# Substitutions in a nanobody against a MerR family regulator

The starting design was a 120-residue nanobody (VHH) modelled against a MerR family transcriptional regulator from Bacteroidota. All structures and binding effects here are computed estimates that would need experimental confirmation. Numbering is sequential along each chain.

Target: MSTTYIKITDFCGSHGIETTYVERLQDYGLISLHDREFIQHEELPRVEKIIRLNREMDINFEGIDVILNLLERIEKLDTDVQKLRNRLNLYE

Starting design: QVQLQESGGGLVQAGGSLRLSCAASGSITIPYYMGWYRQAPGKQRELVAHSNIGGITIYADSVKGRFTISRDNAKNTVYLQMNSLKPEDTAVYYCNALQEVRVSLTDSYWGQGTQVTVSS

Predicted starting complex, target first:
Amino acid sequence: MSTTYIKITDFCGSHGIETTYVERLQDYGLISLHDREFIQHEELPRVEKIIRLNREMDINFEGIDVILNLLERIEKLDTDVQKLRNRLNLYE
Amino acid sequence: QVQLQESGGGLVQAGGSLRLSCAASGSITIPYYMGWYRQAPGKQRELVAHSNIGGITIYADSVKGRFTISRDNAKNTVYLQMNSLKPEDTAVYYCNALQEVRVSLTDSYWGQGTQVTVSS
């Protein structure tokens, strides 16, 4: 897949935040940056969710990490349930 | 399936204006982001402008103040008004839609591109 990137400077300028804030998100492990300069464009909804949780809802980075991990677990379980239902349909 | 249909590209003199539009159709909910990227020959595809469902926009520095993105969520359509065009704006412009399918899964859809050529 061809990867498309957005410069963090463009992202930060549009959101009214400092680039050092985005770098802190990466340093904490909440997001991944390419060359510390770029966000993969598919990551935009995730990055905006993190900013909303931190800046608008006052949840610290540790709490956000827990929230995101729990949401990923829910997605995994939902997928596993669907796989099991599909297997059961084969025996019915 | 989601289909993106672009229109509005063409040839224009430097200093001129063009308006691009892109409509999303098919089995789609309202996309979280719609926007525009461009690719000039020999260069990587780069952001031009993205707009989220709430109206927050991301612009590349190279187009700030000259280009304006807008969305009509009722029509799943995004527009790019391009003013004060420069030869450096010459590229194929691609419409992009990002749809958050699940918590950590985002589908990305691309149009086929529309050529914008700015002559001096």

The binder's CDR1 lay against target L44, P45 and E48, and CDR2 covered the helical stretch from target D10 to H15. CDR3 ran along target H41, E42 and K49 and reached L71 and E75. Binder framework residues Y37, L47 and W110 covered the patch formed by target T4, I6 and H41.

## I28S

Binder I28, in CDR1, had no steady target contact. The I28S mutant's predicted affinity rose above that of the starting design, and the substitution was kept. S28 made no steady contact either. Elsewhere, binder H50 gained packing against target L44, while binder Y32 lost its hydrogen bond to target E48 and binder Y37 left target I6. Any benefit was presumably indirect.

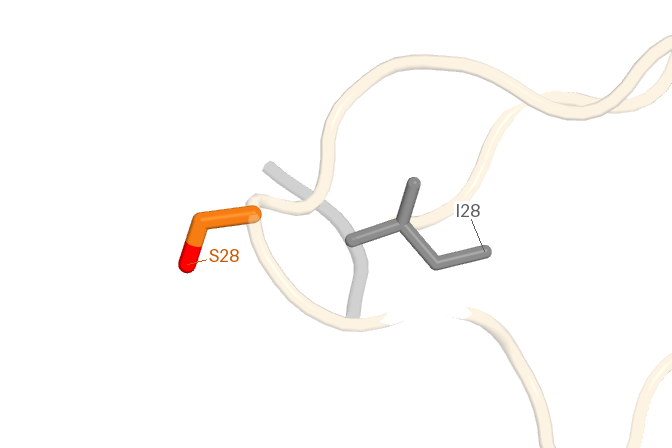
I28S, with the old binder laid onto the new pose and no target residue close enough to draw; close-ups show old side chains in gray, new ones in orange and target residues in blue. Dashes in these pictures mark polar contacts in a single prediction; the discussion ignores those that don't recur across predictions.

## T106K

Binder T106, in CDR3, hydrogen-bonded to the backbone of target E42 and rested against P45. T106K made for a far worse predicted binder and was dropped. The mutant could not be placed reliably. A long, charged lysine probably cannot replace a short hydroxyl side chain so near the target backbone.

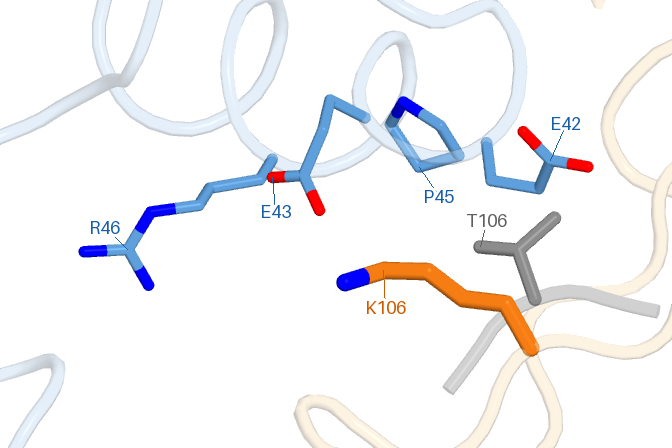
T106K with target E42, E43, P45 and R46.

## I58N

Binder I58, in CDR2, packed against target D10, F11, S14 and L44. With I58N, computed binding came out far weaker than for the best design so far, and isoleucine stayed. No dependable binding mode emerged. Polar asparagine is probably a poor partner for the nonpolar F11 and L44.

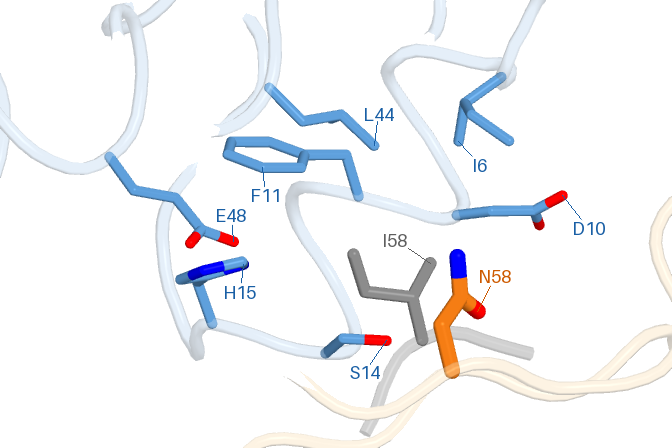
I58N with target I6, D10, F11, S14, H15, L44 and E48.

## N52D

Binder N52, in CDR2, hydrogen-bonded to target E48. With N52D, the modelled binder appeared to bind about as tightly, and the substitution was not adopted. D52 lost that bond and put a negative charge near E48, while binder N96 gained a hydrogen bond to target H41. Either this offset the loss or the original bond mattered little.

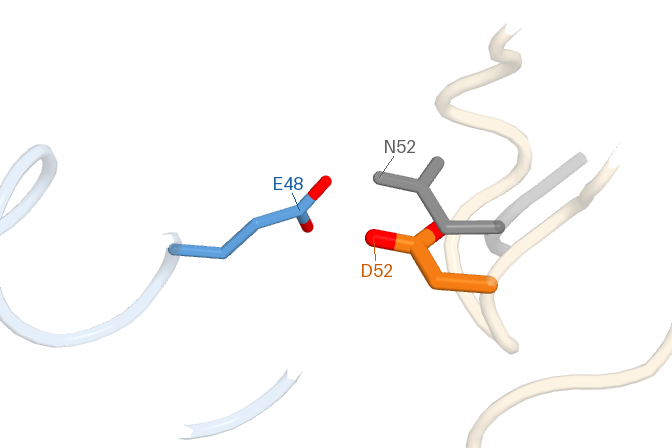
N52D with target E48.

## N52H

Binder N52, still bonded to target E48, was next replaced by histidine. This mutant was predicted to bind more strongly and became the best design so far. H52 also hydrogen-bonded to E48, and binder framework R45 came against target T4. The larger ring may fit better, but the bond alone does not explain the gain, since asparagine made it too and aspartate managed without it.

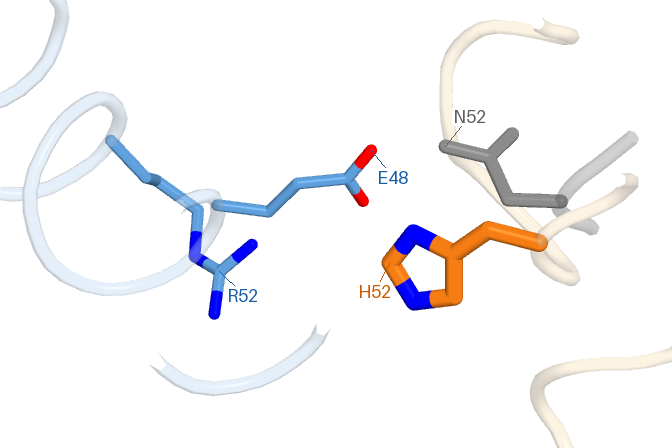
N52H with target E48 and R52.

## D107Y

Binder D107, in CDR3, had no steady target contact. The D107Y mutant's predicted affinity stayed about level with the best design so far, and it was set aside. Y107 was also clear of the target, which probably explains why trading a charge for a ring mattered little.

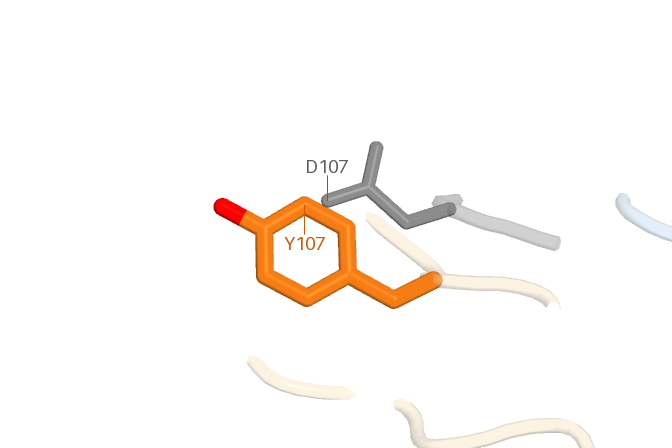
D107Y, with no target residue close enough to draw.

## S108T

Binder S108, in CDR3, hydrogen-bonded to target H41 and packed against H41 and E42. S108T made for a worse predicted binder, so serine stayed. T108 only grazed those residues and lost the bond, and binder E100 came off target P45. The added methyl group probably kept the hydroxyl from seating against H41.

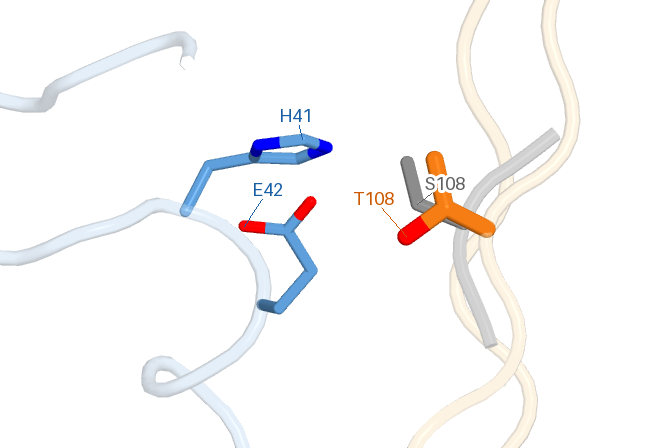
S108T with target H41 and E42.

## I58N again

In the design now carrying H52, binder I58 lay against target F11, S14 and L44. With I58N, computed binding again came out far weaker, and the mutant was discarded. Its position on the target was once more uncertain, supporting the inference that this patch needs a hydrophobic partner.

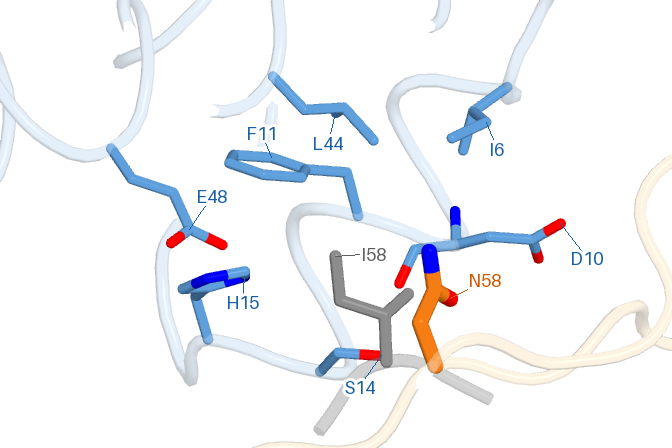
I58N with target I6, D10, F11, S14, H15, L44 and E48.

## T29I, I56V and D107Y

Binder T29 (CDR1) and D107 (CDR3) had no steady target contacts, while I56 (CDR2) packed against target S14 and H15. With T29I, I56V and D107Y, the modelled binder appeared to bind more tightly, and all three were carried forward. V56 kept the same partners, and I29 and Y107 stayed off the target. Binder L47 gained packing against target I6, while binder L98 left target P45. D107Y alone had been neutral, but the contacts do not show which substitution or combination helped.

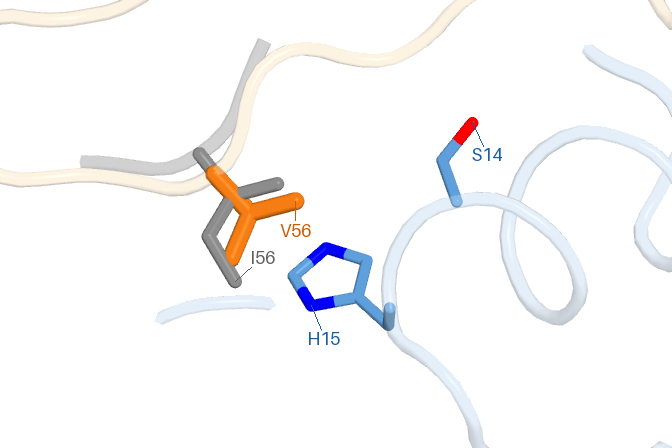
I56V with target S14 and H15.

## Y33F, L98R and S104N

Binder Y33 (CDR1) packed against target L44, P45 and E48. In CDR3, L98 lay against target H41 and L44, and S104 brushed target E72 and E75. With Y33F, L98R and S104N, the binder was predicted to bind far less strongly, and none was kept. No reliable pose was found. Burying arginine beside L44 or removing the tyrosine hydroxyl could be costly, but the effects were not separated.

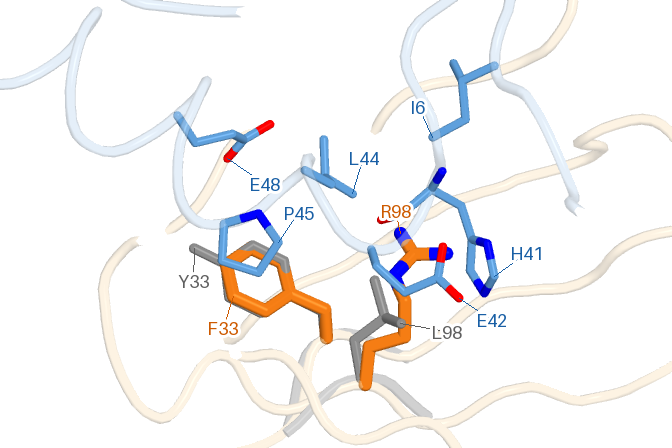
L98R and Y33F, laid onto the earlier design's pose, with target I6, H41, E42, L44, P45 and E48.

## V56T

Binder V56 rested against target S14 and H15. The V56T mutant's predicted affinity remained about level with the best design so far, and valine was retained. T56 kept the same packing, and binder R102 gained a hydrogen bond to target T79. This fairly polar patch seemed to accept a branched side chain with or without a hydroxyl.

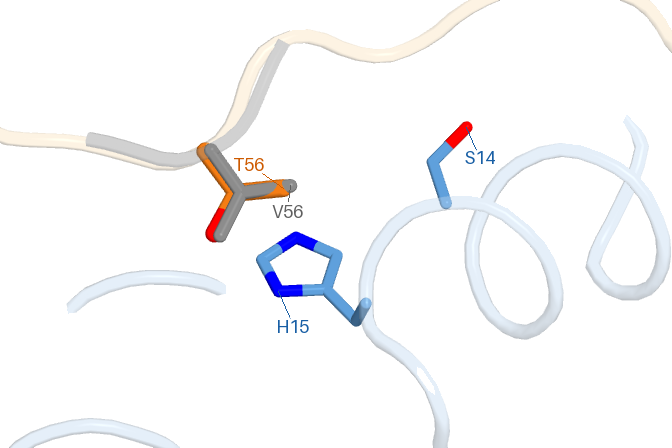
V56T with target S14 and H15.

## Y33V, H50F and L98Q

Binder Y33, H50 (CDR2) and L98 all touched target L44, with Y33 also covering P45 and E48, and L98 covering H41. Y33V, H50F and L98Q made for a far worse predicted binder and were dropped. The complex could not be modelled with confidence. Reshaping so much of the surface around L44 probably spoiled the fit, though no single substitution can be blamed.

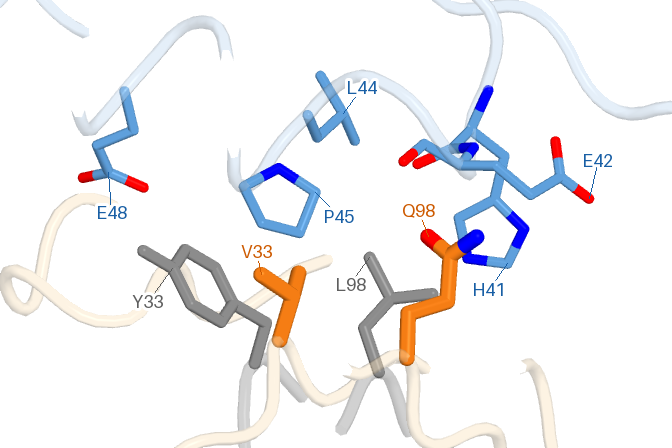
L98Q and Y33V with target H41, E42, L44, P45 and E48.

## Y33H, Y59V and L98I

Binder Y33 and L98 again flanked target L44, while the backbone of Y59 (CDR2) hydrogen-bonded to target S14. With Y33H, Y59V and L98I, computed binding came out far weaker, and the set was rejected. V59 kept the backbone bond, but H33 touched only P45, and I98 packed against H41 and P45. Binder H52 gained packing and a hydrogen bond with target E48, while binder V56 left target S14 and binder T106 left target P45. Lost packing around L44 is a plausible cause, although it was not isolated.

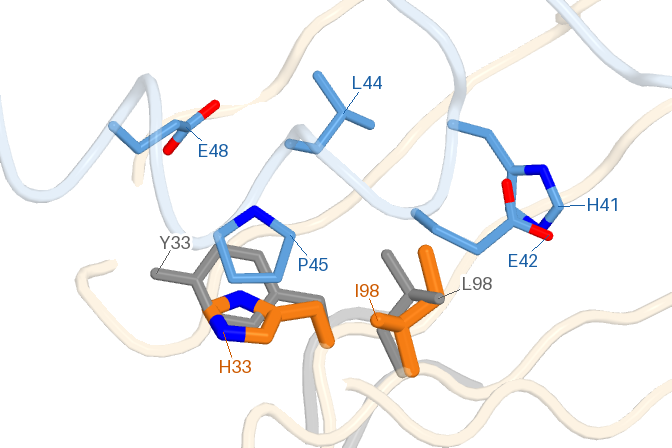
L98I and Y33H with target H41, E42, L44, P45 and E48.

## E100F

Binder E100, in CDR3, packed against target P45 and formed a salt bridge with K49. With E100F, the modelled binder appeared to bind less tightly, so glutamate stayed. F100 still touched P45 but could not pair with K49. Binder Y33 lost target L44 and E48, and binder L98 shifted from L44 to E42 and P45. Both the missing charge pair and the disturbed packing probably contributed.

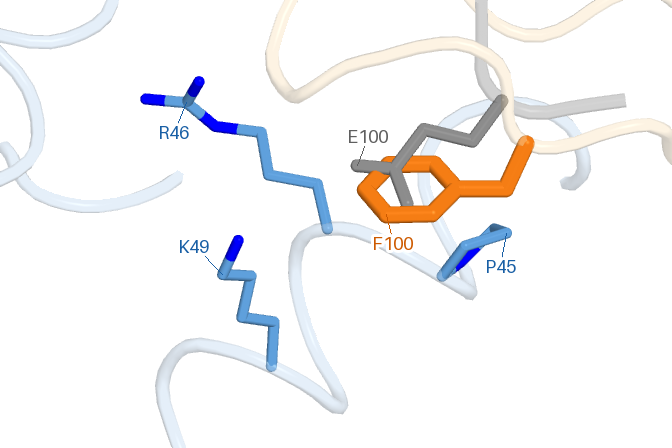
E100F with target P45, R46 and K49.

## T57I, N96R and S108N

Binder T57 (CDR2) only grazed target S14. In CDR3, N96 brushed target H41, and S108 hydrogen-bonded to it. With T57I, N96R and S108N, the binder was predicted to bind far less strongly, and none was retained. No trustworthy pose emerged. Crowding at H41 would fit the S108T result, but the individual effects are unknown.

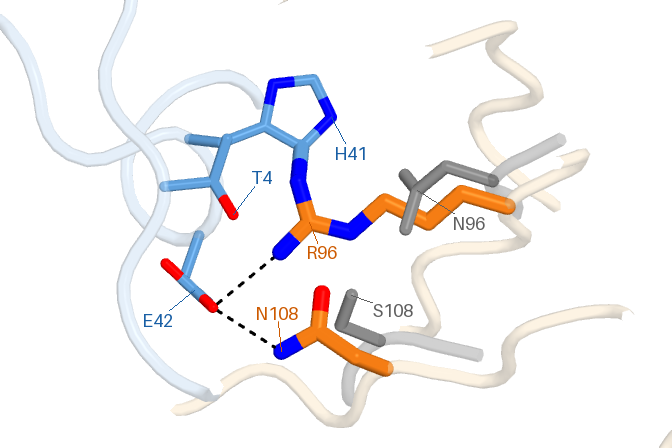
N96R and S108N with target T4, H41 and E42.

## R102G

Binder R102, in CDR3, lay against target E75. The R102G mutant's predicted affinity was about level with the best design so far, and it was not adopted. G102 scarcely reached E75, while binder L98 gained packing against target P45 and binder S104 gained a hydrogen bond to target R46. The arginine either contributed little or was compensated for by these contacts.

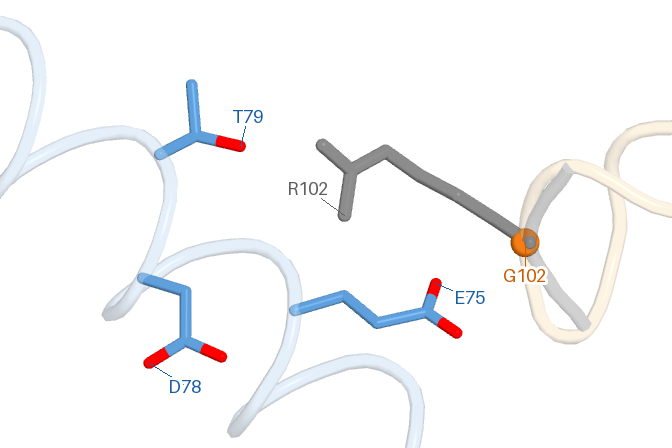
R102G with target E75, D78 and T79.

## The final design and what the target favors

The best design overall carried I28S, T29I, N52H, I56V and D107Y. Its predicted binding was far better than that of the starting design, and its interface was modelled with moderate confidence. Of the substituted residues, only V56 made steady target contact in this model, so the contacts leave much of the gain unexplained.

Final design: QVQLQESGGGLVQAGGSLRLSCAASGSSIIPYYMGWYRQAPGKQRELVAHSHIGGVTIYADSVKGRFTISRDNAKNTVYLQMNSLKPEDTAVYYCNALQEVRVSLTYSYWGQGTQVTVSS

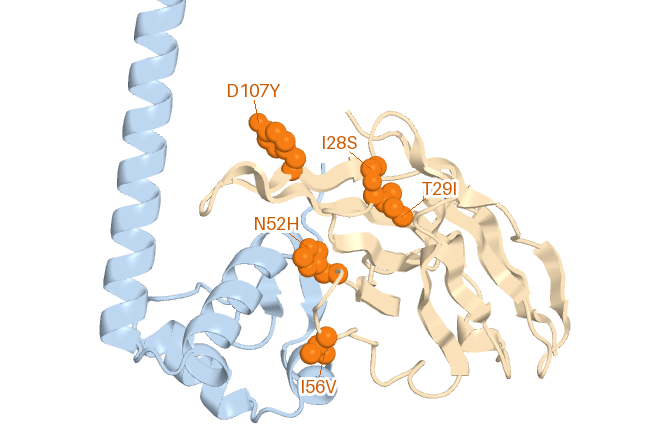
The final complex, with the target in pale blue, the binder in pale orange and side chains that differ from the start as orange spheres.

The predictions favor close packing around target F11, L44 and P45, with hydrophobic isoleucine at binder position 58. They also favor keeping binder Y33 and L98, although these were only changed together. Beside this core, they favor short hydroxyl side chains, with binder T106 at the backbone of target E42 and binder S108 at target H41, and an acidic binder E100 opposite target K49. Histidine was the preferred residue at binder position 52, near target E48.

Binder positions 56, 102 and 107 tolerated the changes tried, while the framework contacts with target T4, I6 and H41 went untested. The predictions argue against a polar residue at binder position 58, added bulk at 106 or 108, loss of the charge at 100, and wholesale changes around target L44.